# Design review: a nanobody against a HIT family protein

The target is a HIT family protein from Gammaproteobacteria.

Target sequence: MSEFELDSRLATDSVLVAEGPLSQVRLMNDERYPWLILVPRLSGVTEWIDLDGEQQDKLRTELNRACKALKGTDGVEKINIGSLGNIVRQLHFHVIGRHVGDPAWPGPVWGQGQAHRFDPEVLAERVALWKERLGYSPQP

Starting nanobody sequence: EVQLVESGGGVVQPGGSLRLSCVASRIRYSSAVMAWYRQTPGNQRDWLATITRYGETNYADSVKGRFTVSRDNAKNTVYLQMNSLRPEDTALYYCRDLFFGYWGQGTLVTVSS

A model of the two together, with the target as the first chain:
């Protein structure tokens, strides 16, 4: 009951970047956008309202940190935040950096075009970058 | 550090064509999304065109049909083919890496009658 298990589609489509107080912070494997997702490490949680107040406060803090990390990227002009869950029911929040002229602009990124996966070496470098910008890990 | 160097600017008559190049050097990875901007004196830089690593493109309405962005990933180079140039296209043209926000130094295009 209390064991958290990441949804297999999220595991396939993203890579772990960092652990926050409540959530895994993951990088979507789509080089078209700076795209993070937050997945609360809670079994059986599908909706924001399933979280108690302390859990909501933790997630809010994690969302704020993800937004600040994205805004530190000069190319990000807007941030989109969303939770869908129509296919992957496990609660997760998308935090996506957007700019005029990105592939889906001005529409939402979901369902627009095909994901362009990073080369594995580039993916590793991007994970390290986002881990540092998020600031959850101890300094090495 | 990544460096972006634009070239190919110059003076051209209205209706003429120019091809700009942007070469990326000192790059640790291939840039996923690259864009072209331009700036006239006293104004902000205006976005013109974007290209992904796999060749998907998007254009500002002001240049759609006249400008074409392309890239050669093996050479880390992005191009802007500018046709049917008009005096209002006179500007300093920049390329940009949209993930990190790096800018080139710009190349001047002057369209004069």
């Amino acid at each position: 009951m209390s064991e958290f298990e990441l949804d297999s589609r999220l595991a396939t489509d993203s890579v772990l970047v960092a652990e926050g107080p409540l959530s895994q912070v993951r990088l979507m494997n789509d080089e078209r956008y700076p795209w993070l997702i937050l997945v609360p490490r809670l079994s059986g949680v599908t909706e924001w309202i399933d979280l108690d107040g302390e859990q909501q406060d933790k997630l809010r803090t994690e969302l704020n940190r993800a937004c600040k990390a994205l805004k530190g990227t000069d190319g990000v002009e807007k941030i989109n935040i969303g939770s869908l869950g129509n296919i992957v029911r496990q609660l997760h929040f998308h935090v996506i950096g957007r700019h005029v002229g990105d592939p889906a602009w001005p529409g939402p990124v979901w369902g627009q075009g095909q994901a362009h996966r990073f080369d594995p070496e580039v993916l590793a470098e991007r994970v390290a970058l986002w881990k540092e910008r998020l600031g959850y890990s101890p300094q090495p | 550090e990544v460096q972006l160097v634009e070239s190919g600017g110059g003076v051209v008559q209205p209706g003429g064509s120019l091809r700009l190049s942007c070469v990326a050097s000192r790059i640790r990875y291939s840039s996923a999304v690259m864009a072209w901007y331009r700036q006239t004196p006293g104004n902000q830089r205006d976005w013109l065109a974007t290209i992904t690593r796999y060749g998907e493109t998007n254009y500002a309405d002001s240049v759609k049909g006249r400008f074409t962005v392309s890239r050669d990933n093996a050479k880390n180079t992005v191009y802007l083919q500018m046709n049917s140039l008009r005096p209002e296209d006179t500007a300093l043209y920049y390329c940009r890496d949209l993930f990190f926000g790096y800018w080139g130094q710009g190349t001047l295009v002057t369209v004069s009658s």

All structures and mutation effects described here are inferred from computational predictions, not measured.

## S30T/Y54R

With S30T/Y54R, the binder is predicted to bind more strongly. Position 30 in CDR1 has no steady contact before or after, and R54 in CDR2 rests against target H116 as the tyrosine does. The gains lie elsewhere: binder Y29 reaches target E125, and binder R96 forms a salt bridge with target E77. Neither mutation can be credited alone, and the mutant becomes the baseline.

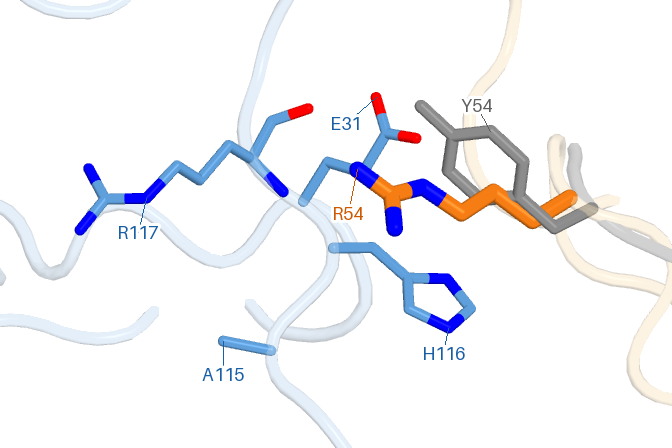
Y54R near target E31, A115, H116 and R117, with the old side chain gray, the new one orange and target residues blue. Throughout, dashed lines are the polar contacts of just the one model drawn; the text goes by what most predictions agree on, which may be fewer bonds.

## R96S/F100H

Against the target, R96S/F100H is predicted to perform far worse than the baseline. These CDR3 mutations remove the arginine that pairs with target E77 and put a more polar ring where F100 meets target L129. The mutant cannot be placed reliably, and either loss could be responsible.

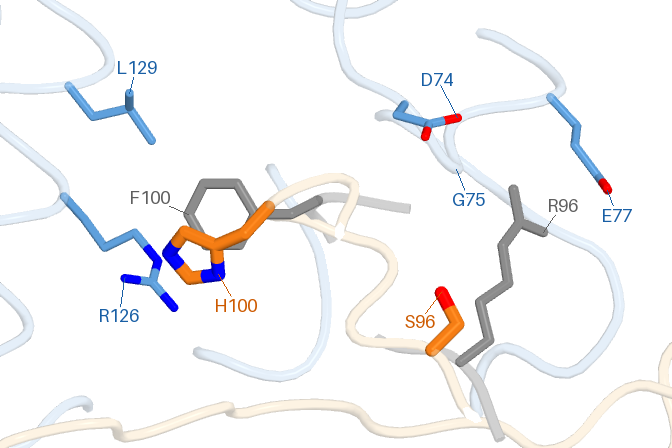
R96S and F100H with target D74, G75, E77, R126 and L129.

## T50N/R54E

Next to the baseline, T50N/R54E is expected to bind far worse. In the baseline's CDR2, T50 hydrogen-bonds to the backbone of target G101, while R54 lies against target H116. Asparagine may fit poorly, or the charge reversal may be unwelcome near target E31, but there is no dependable pose to confirm either.

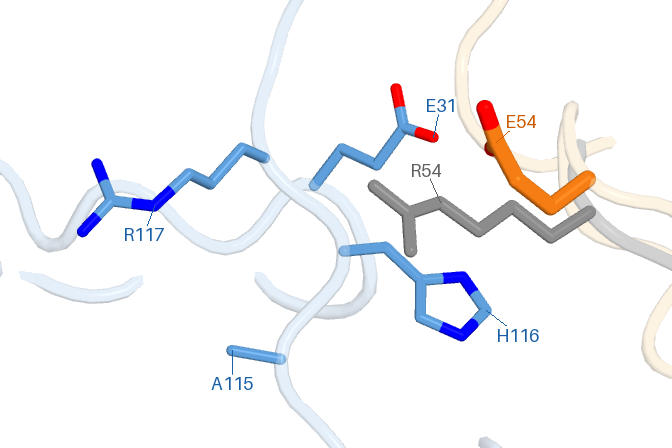
R54E with target E31, A115, H116 and R117.

## V33Y/F99G/G101Y

In the V33Y/F99G/G101Y mutant, the predicted interaction is greatly weakened. F99G deletes the CDR3 ring seated among target P34, R126, L129 and W130. Bulky tyrosines replace V33, which touches target R32, and binder G101, which only grazes target D74 and G75. Lost packing and crowding are both plausible, though no convincing pose emerges.

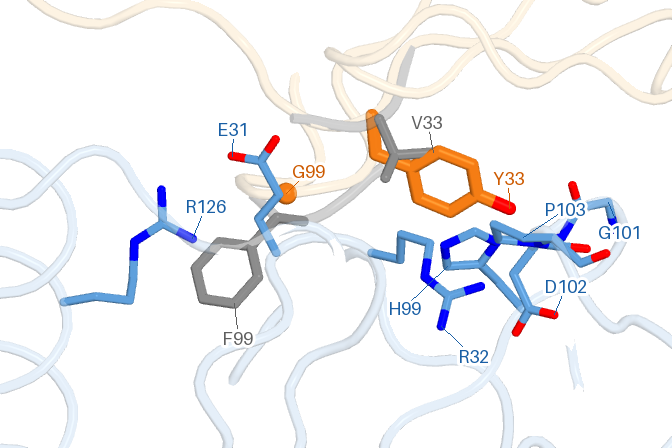
F99G and V33Y, overlaid on the baseline pose, with target E31, R32, H99, G101, D102, P103 and R126.

## E56D/L98K/F99Y

The binder bearing E56D/L98K/F99Y is modelled as sticking far less well than the baseline. Its new contacts look favorable: D56 hydrogen-bonds to target H116, K98 pairs with target E77, and Y99 hydrogen-bonds to target W130. However, binder T50 and T52 lose their packing against target G101 and H116, respectively. The contacts do not readily explain so large a drop.

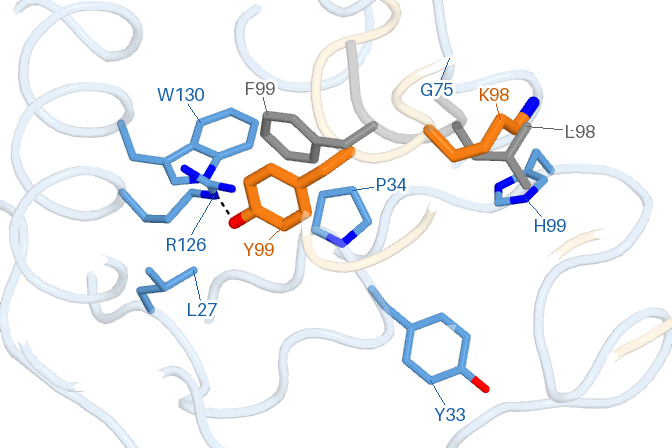
F99Y and L98K with target L27, Y33, P34, G75, H99, R126 and W130.

## R28K/R53H/F100L

Consider R28K/R53H/F100L, which hurts predicted binding. Binder H53 moves against target H116, giving up the arginine's salt bridges to target E31 and D119, a likely cost. L100 keeps target L129 and adds R126 and a backbone hydrogen bond to R133. In CDR1, position 28 loses a marginal contact with target E125, and Y29 also leaves that residue.

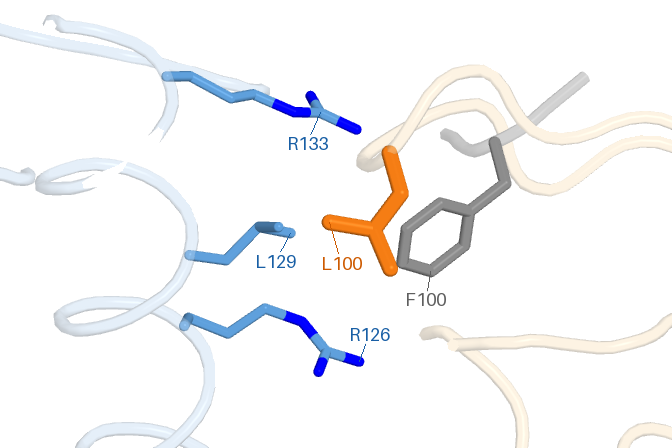
F100L with target R126, L129 and R133.

## R54L/E56H/L98Q

If the binder carries R54L/E56H/L98Q, it is expected to bind less strongly. L54 and H56 still touch target H116, and Q98 keeps target H99 while bonding to the backbone of G75. Yet binder T50 loses its hold on target G101, and binder V33 leaves target R32. New backbone hydrogen bonds to target D74 and D102 apparently do not compensate.

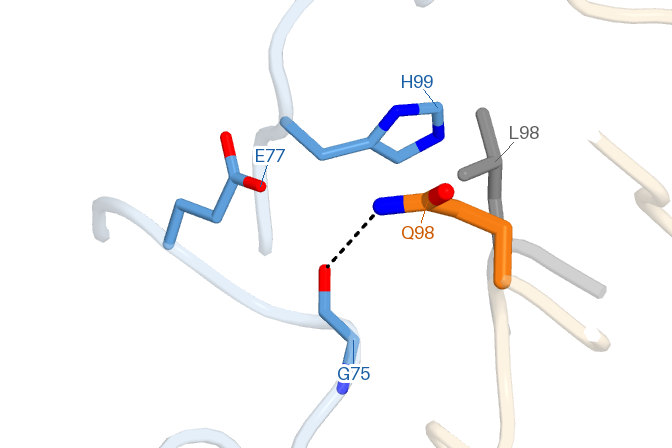
L98Q with target G75, E77 and H99.

## T52Q/R53L

T52Q/R53L performs far worse than the baseline in the prediction. Glutamine lengthens a small CDR2 side chain lying against target H116, and leucine cannot reproduce R53's salt bridges to target E31 and D119. The pose is uncertain, but the result fits a need for positive charge beside these acids.

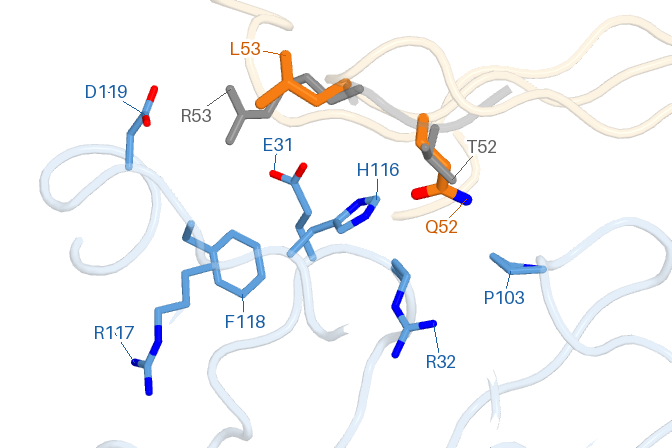
T52Q and R53L with target E31, R32, P103, H116, R117, F118 and D119.

## R53N/E56S

Compared with the baseline, R53N/E56S is predicted to bind far worse. Asparagine leaves position 53 polar but uncharged, while serine shortens a side chain that reaches target H116. Again, no reliable pose results. All three replacements of binder R53 fare badly, suggesting that its salt bridges matter, although each comes with other mutations.

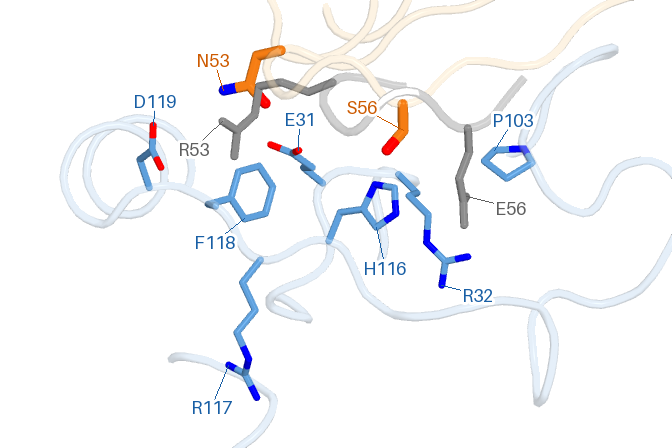
R53N and E56S with target E31, R32, P103, H116, R117, F118 and D119.

## R54S/F100L

In R54S/F100L, the computed interaction is weakened. S54, probably too short, no longer holds target H116. L100 again touches target R126 and L129 and bonds through its backbone to R133, while binder F99 trades target W130 for F118 and binder Y29 leaves target E125. Both F100L mutants fall behind, but neither isolates that mutation.

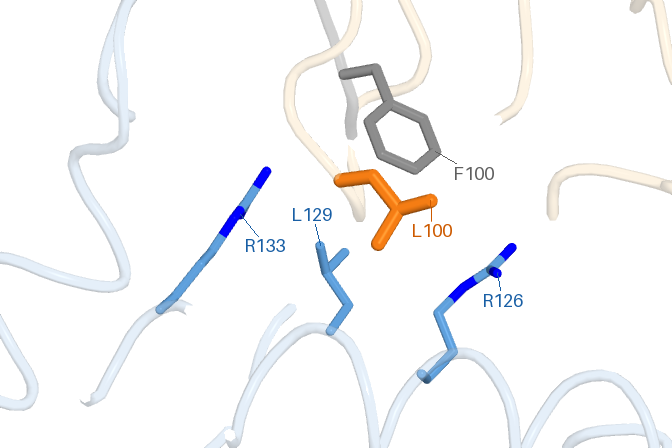
F100L beside target R126, L129 and R133.

## L98P/F99Y

The binder bearing L98P/F99Y is predicted to stick better than the baseline. P98 retains the contact with target H99. Binder Y99 keeps target P34, R126 and W130, exchanges L129 for Y33, and adds a hydrogen bond to W130. Tyrosine plausibly suits this site by combining an aromatic ring with a hydroxyl. The earlier drop with E56D/L98K/F99Y may therefore stem from the accompanying mutations. This mutant becomes the baseline.

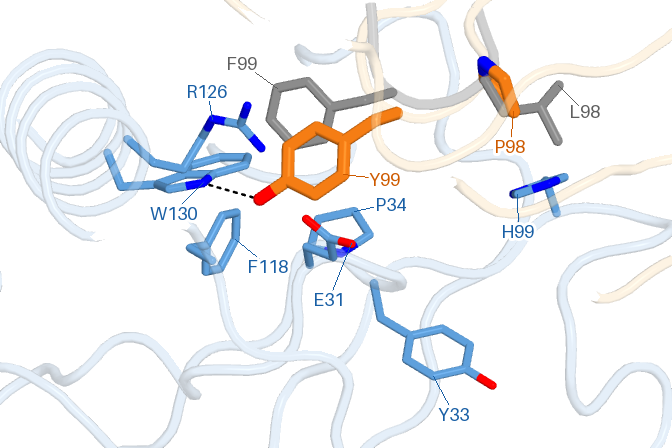
F99Y and L98P with target E31, Y33, P34, H99, F118, R126 and W130.

## A32L/R54K/P98L

Consider A32L/R54K/P98L, which helps predicted binding. Where alanine touches only target E31, L32 in CDR1 also reaches F118 and R126, plausibly filling spare room. K54 preserves the positive charge and the contact with target H116. The restored L98 makes a backbone hydrogen bond to target H99.

Nearby, binder Y29 shifts from target V122 onto R126 and L129, and binder R28 loses a salt bridge with target E125. The three mutations cannot be separated, and all enter the baseline.

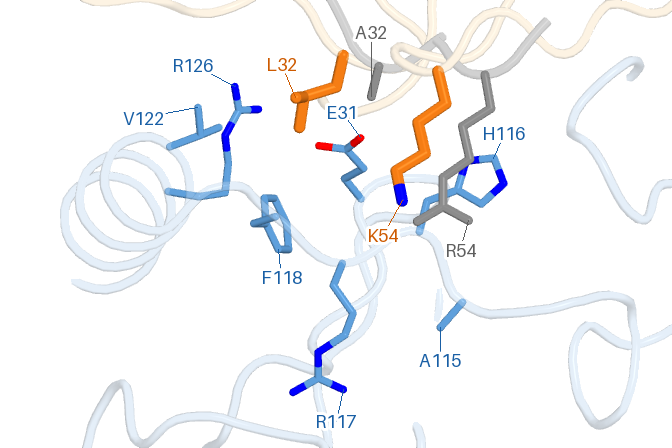
A32L and R54K with target E31, A115, H116, R117, F118, V122 and R126.

## L32I/Y102E

With L32I/Y102E, the binder is expected to bind much less strongly. I32, branched closer to the backbone, touches target V122 instead of F118, and binder Y29 loses contacts with target E125 and R126. In CDR3, Y102E removes a hydrogen bond to target R133 and places a negative charge near target D74. Repulsion and altered packing may both contribute.

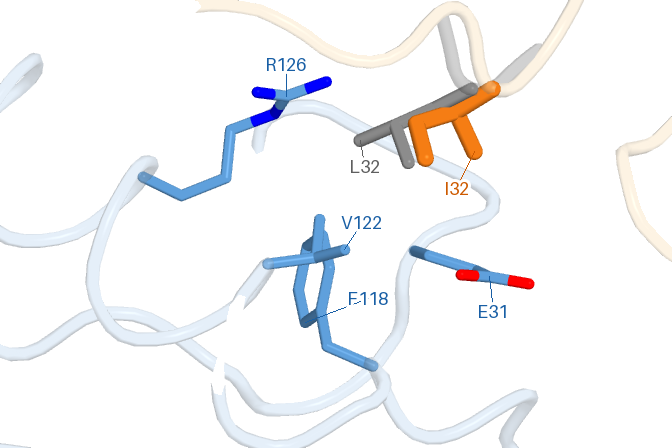
L32I with target E31, F118, V122 and R126.

## T30K/L32N/F100V

Against the target, T30K/L32N/F100V is predicted to perform worse than the baseline. K30 lacks the hydrogen bonds that T30 makes to target E125 in this baseline. N32 bonds to target R126 but gives up leucine's packing, and the smaller V100 no longer reaches target W130. Binder Y29 also loses its contacts, so reduced packing overall is a plausible cause.

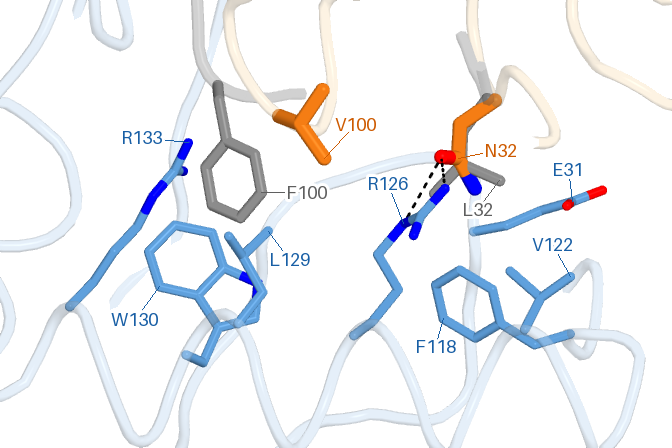
F100V and L32N with target E31, F118, V122, R126, L129, W130 and R133.

## Y29F/T50S

Next to the baseline, Y29F/T50S is modelled as binding worse. Y29 engages target E125, R126 and L129, whereas F29 makes no lasting contact. S50 keeps the hydrogen bond to target G101 but, lacking threonine's methyl group, loses the packing there. Binder R96 also loses its bond to target G75. Why removing a hydroxyl disengages position 29 is unclear from the contacts.

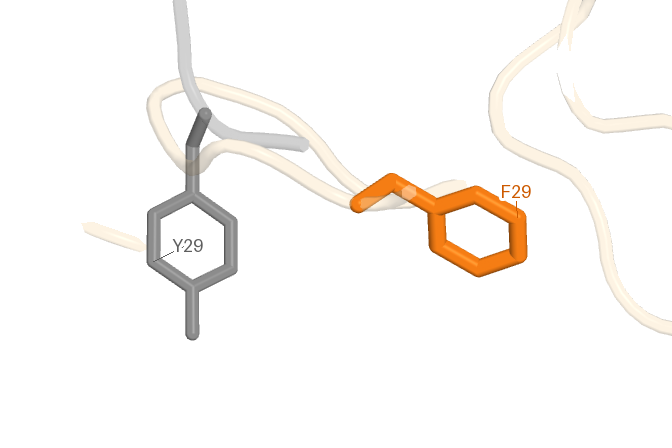
Y29F, with the baseline binder overlaid on the new pose and no target residue close enough to draw.

## The resulting design

The best design combines S30T/A32L/Y54K/F99Y, with position 98 back at leucine. It is predicted to bind far better than the starting nanobody, through a confidently modelled interface.

Final sequence: EVQLVESGGGVVQPGGSLRLSCVASRIRYTSLVMAWYRQTPGNQRDWLATITRKGETNYADSVKGRFTVSRDNAKNTVYLQMNSLRPEDTALYYCRDLYFGYWGQGTLVTVSS

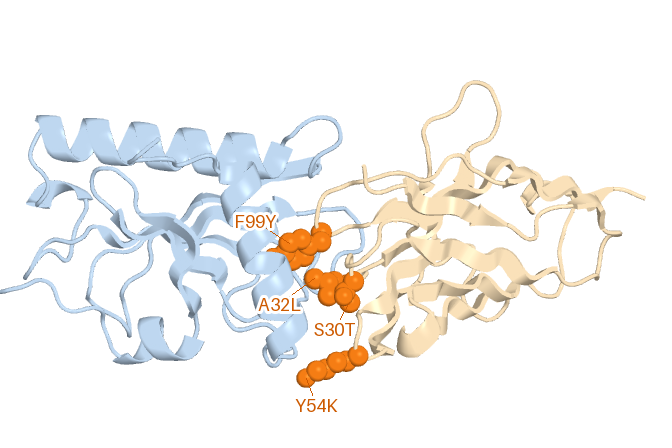
The final complex, with the target pale blue, the binder pale orange and side chains that differ from the start as orange spheres.

## What the predictions favor

Every mutant combines mutations, so preferences at single positions remain inferences. In CDR3, the predictions favor arginine at 96 to pair with target E77, and leucine or proline at 98 against target H99. Aromatic side chains complete this loop's contacts: Y99 among target Y33, P34, R126 and W130, F100 along the target helix from R126 to R133, and Y102 bonding to target R133.

In CDR1, they favor Y29 and hydrogen-bonding T30 against the same helix, with leucine at 32 reaching target F118. In CDR2, they favor T50 on target G101 alongside framework W47, R53 beside target E31 and D119, and a long, positive side chain at 54 joining T52 and E56 around target H116.

The predictions disfavor removing the binder's arginines at 53 or 96, putting acids at 54 or 102, shrinking the rings at 99 or 100, and placing polar side chains at 32 or 98. Even conservative changes at 29, 32 and 50 warrant caution, and an added hydrogen bond does not reliably make up for lost packing.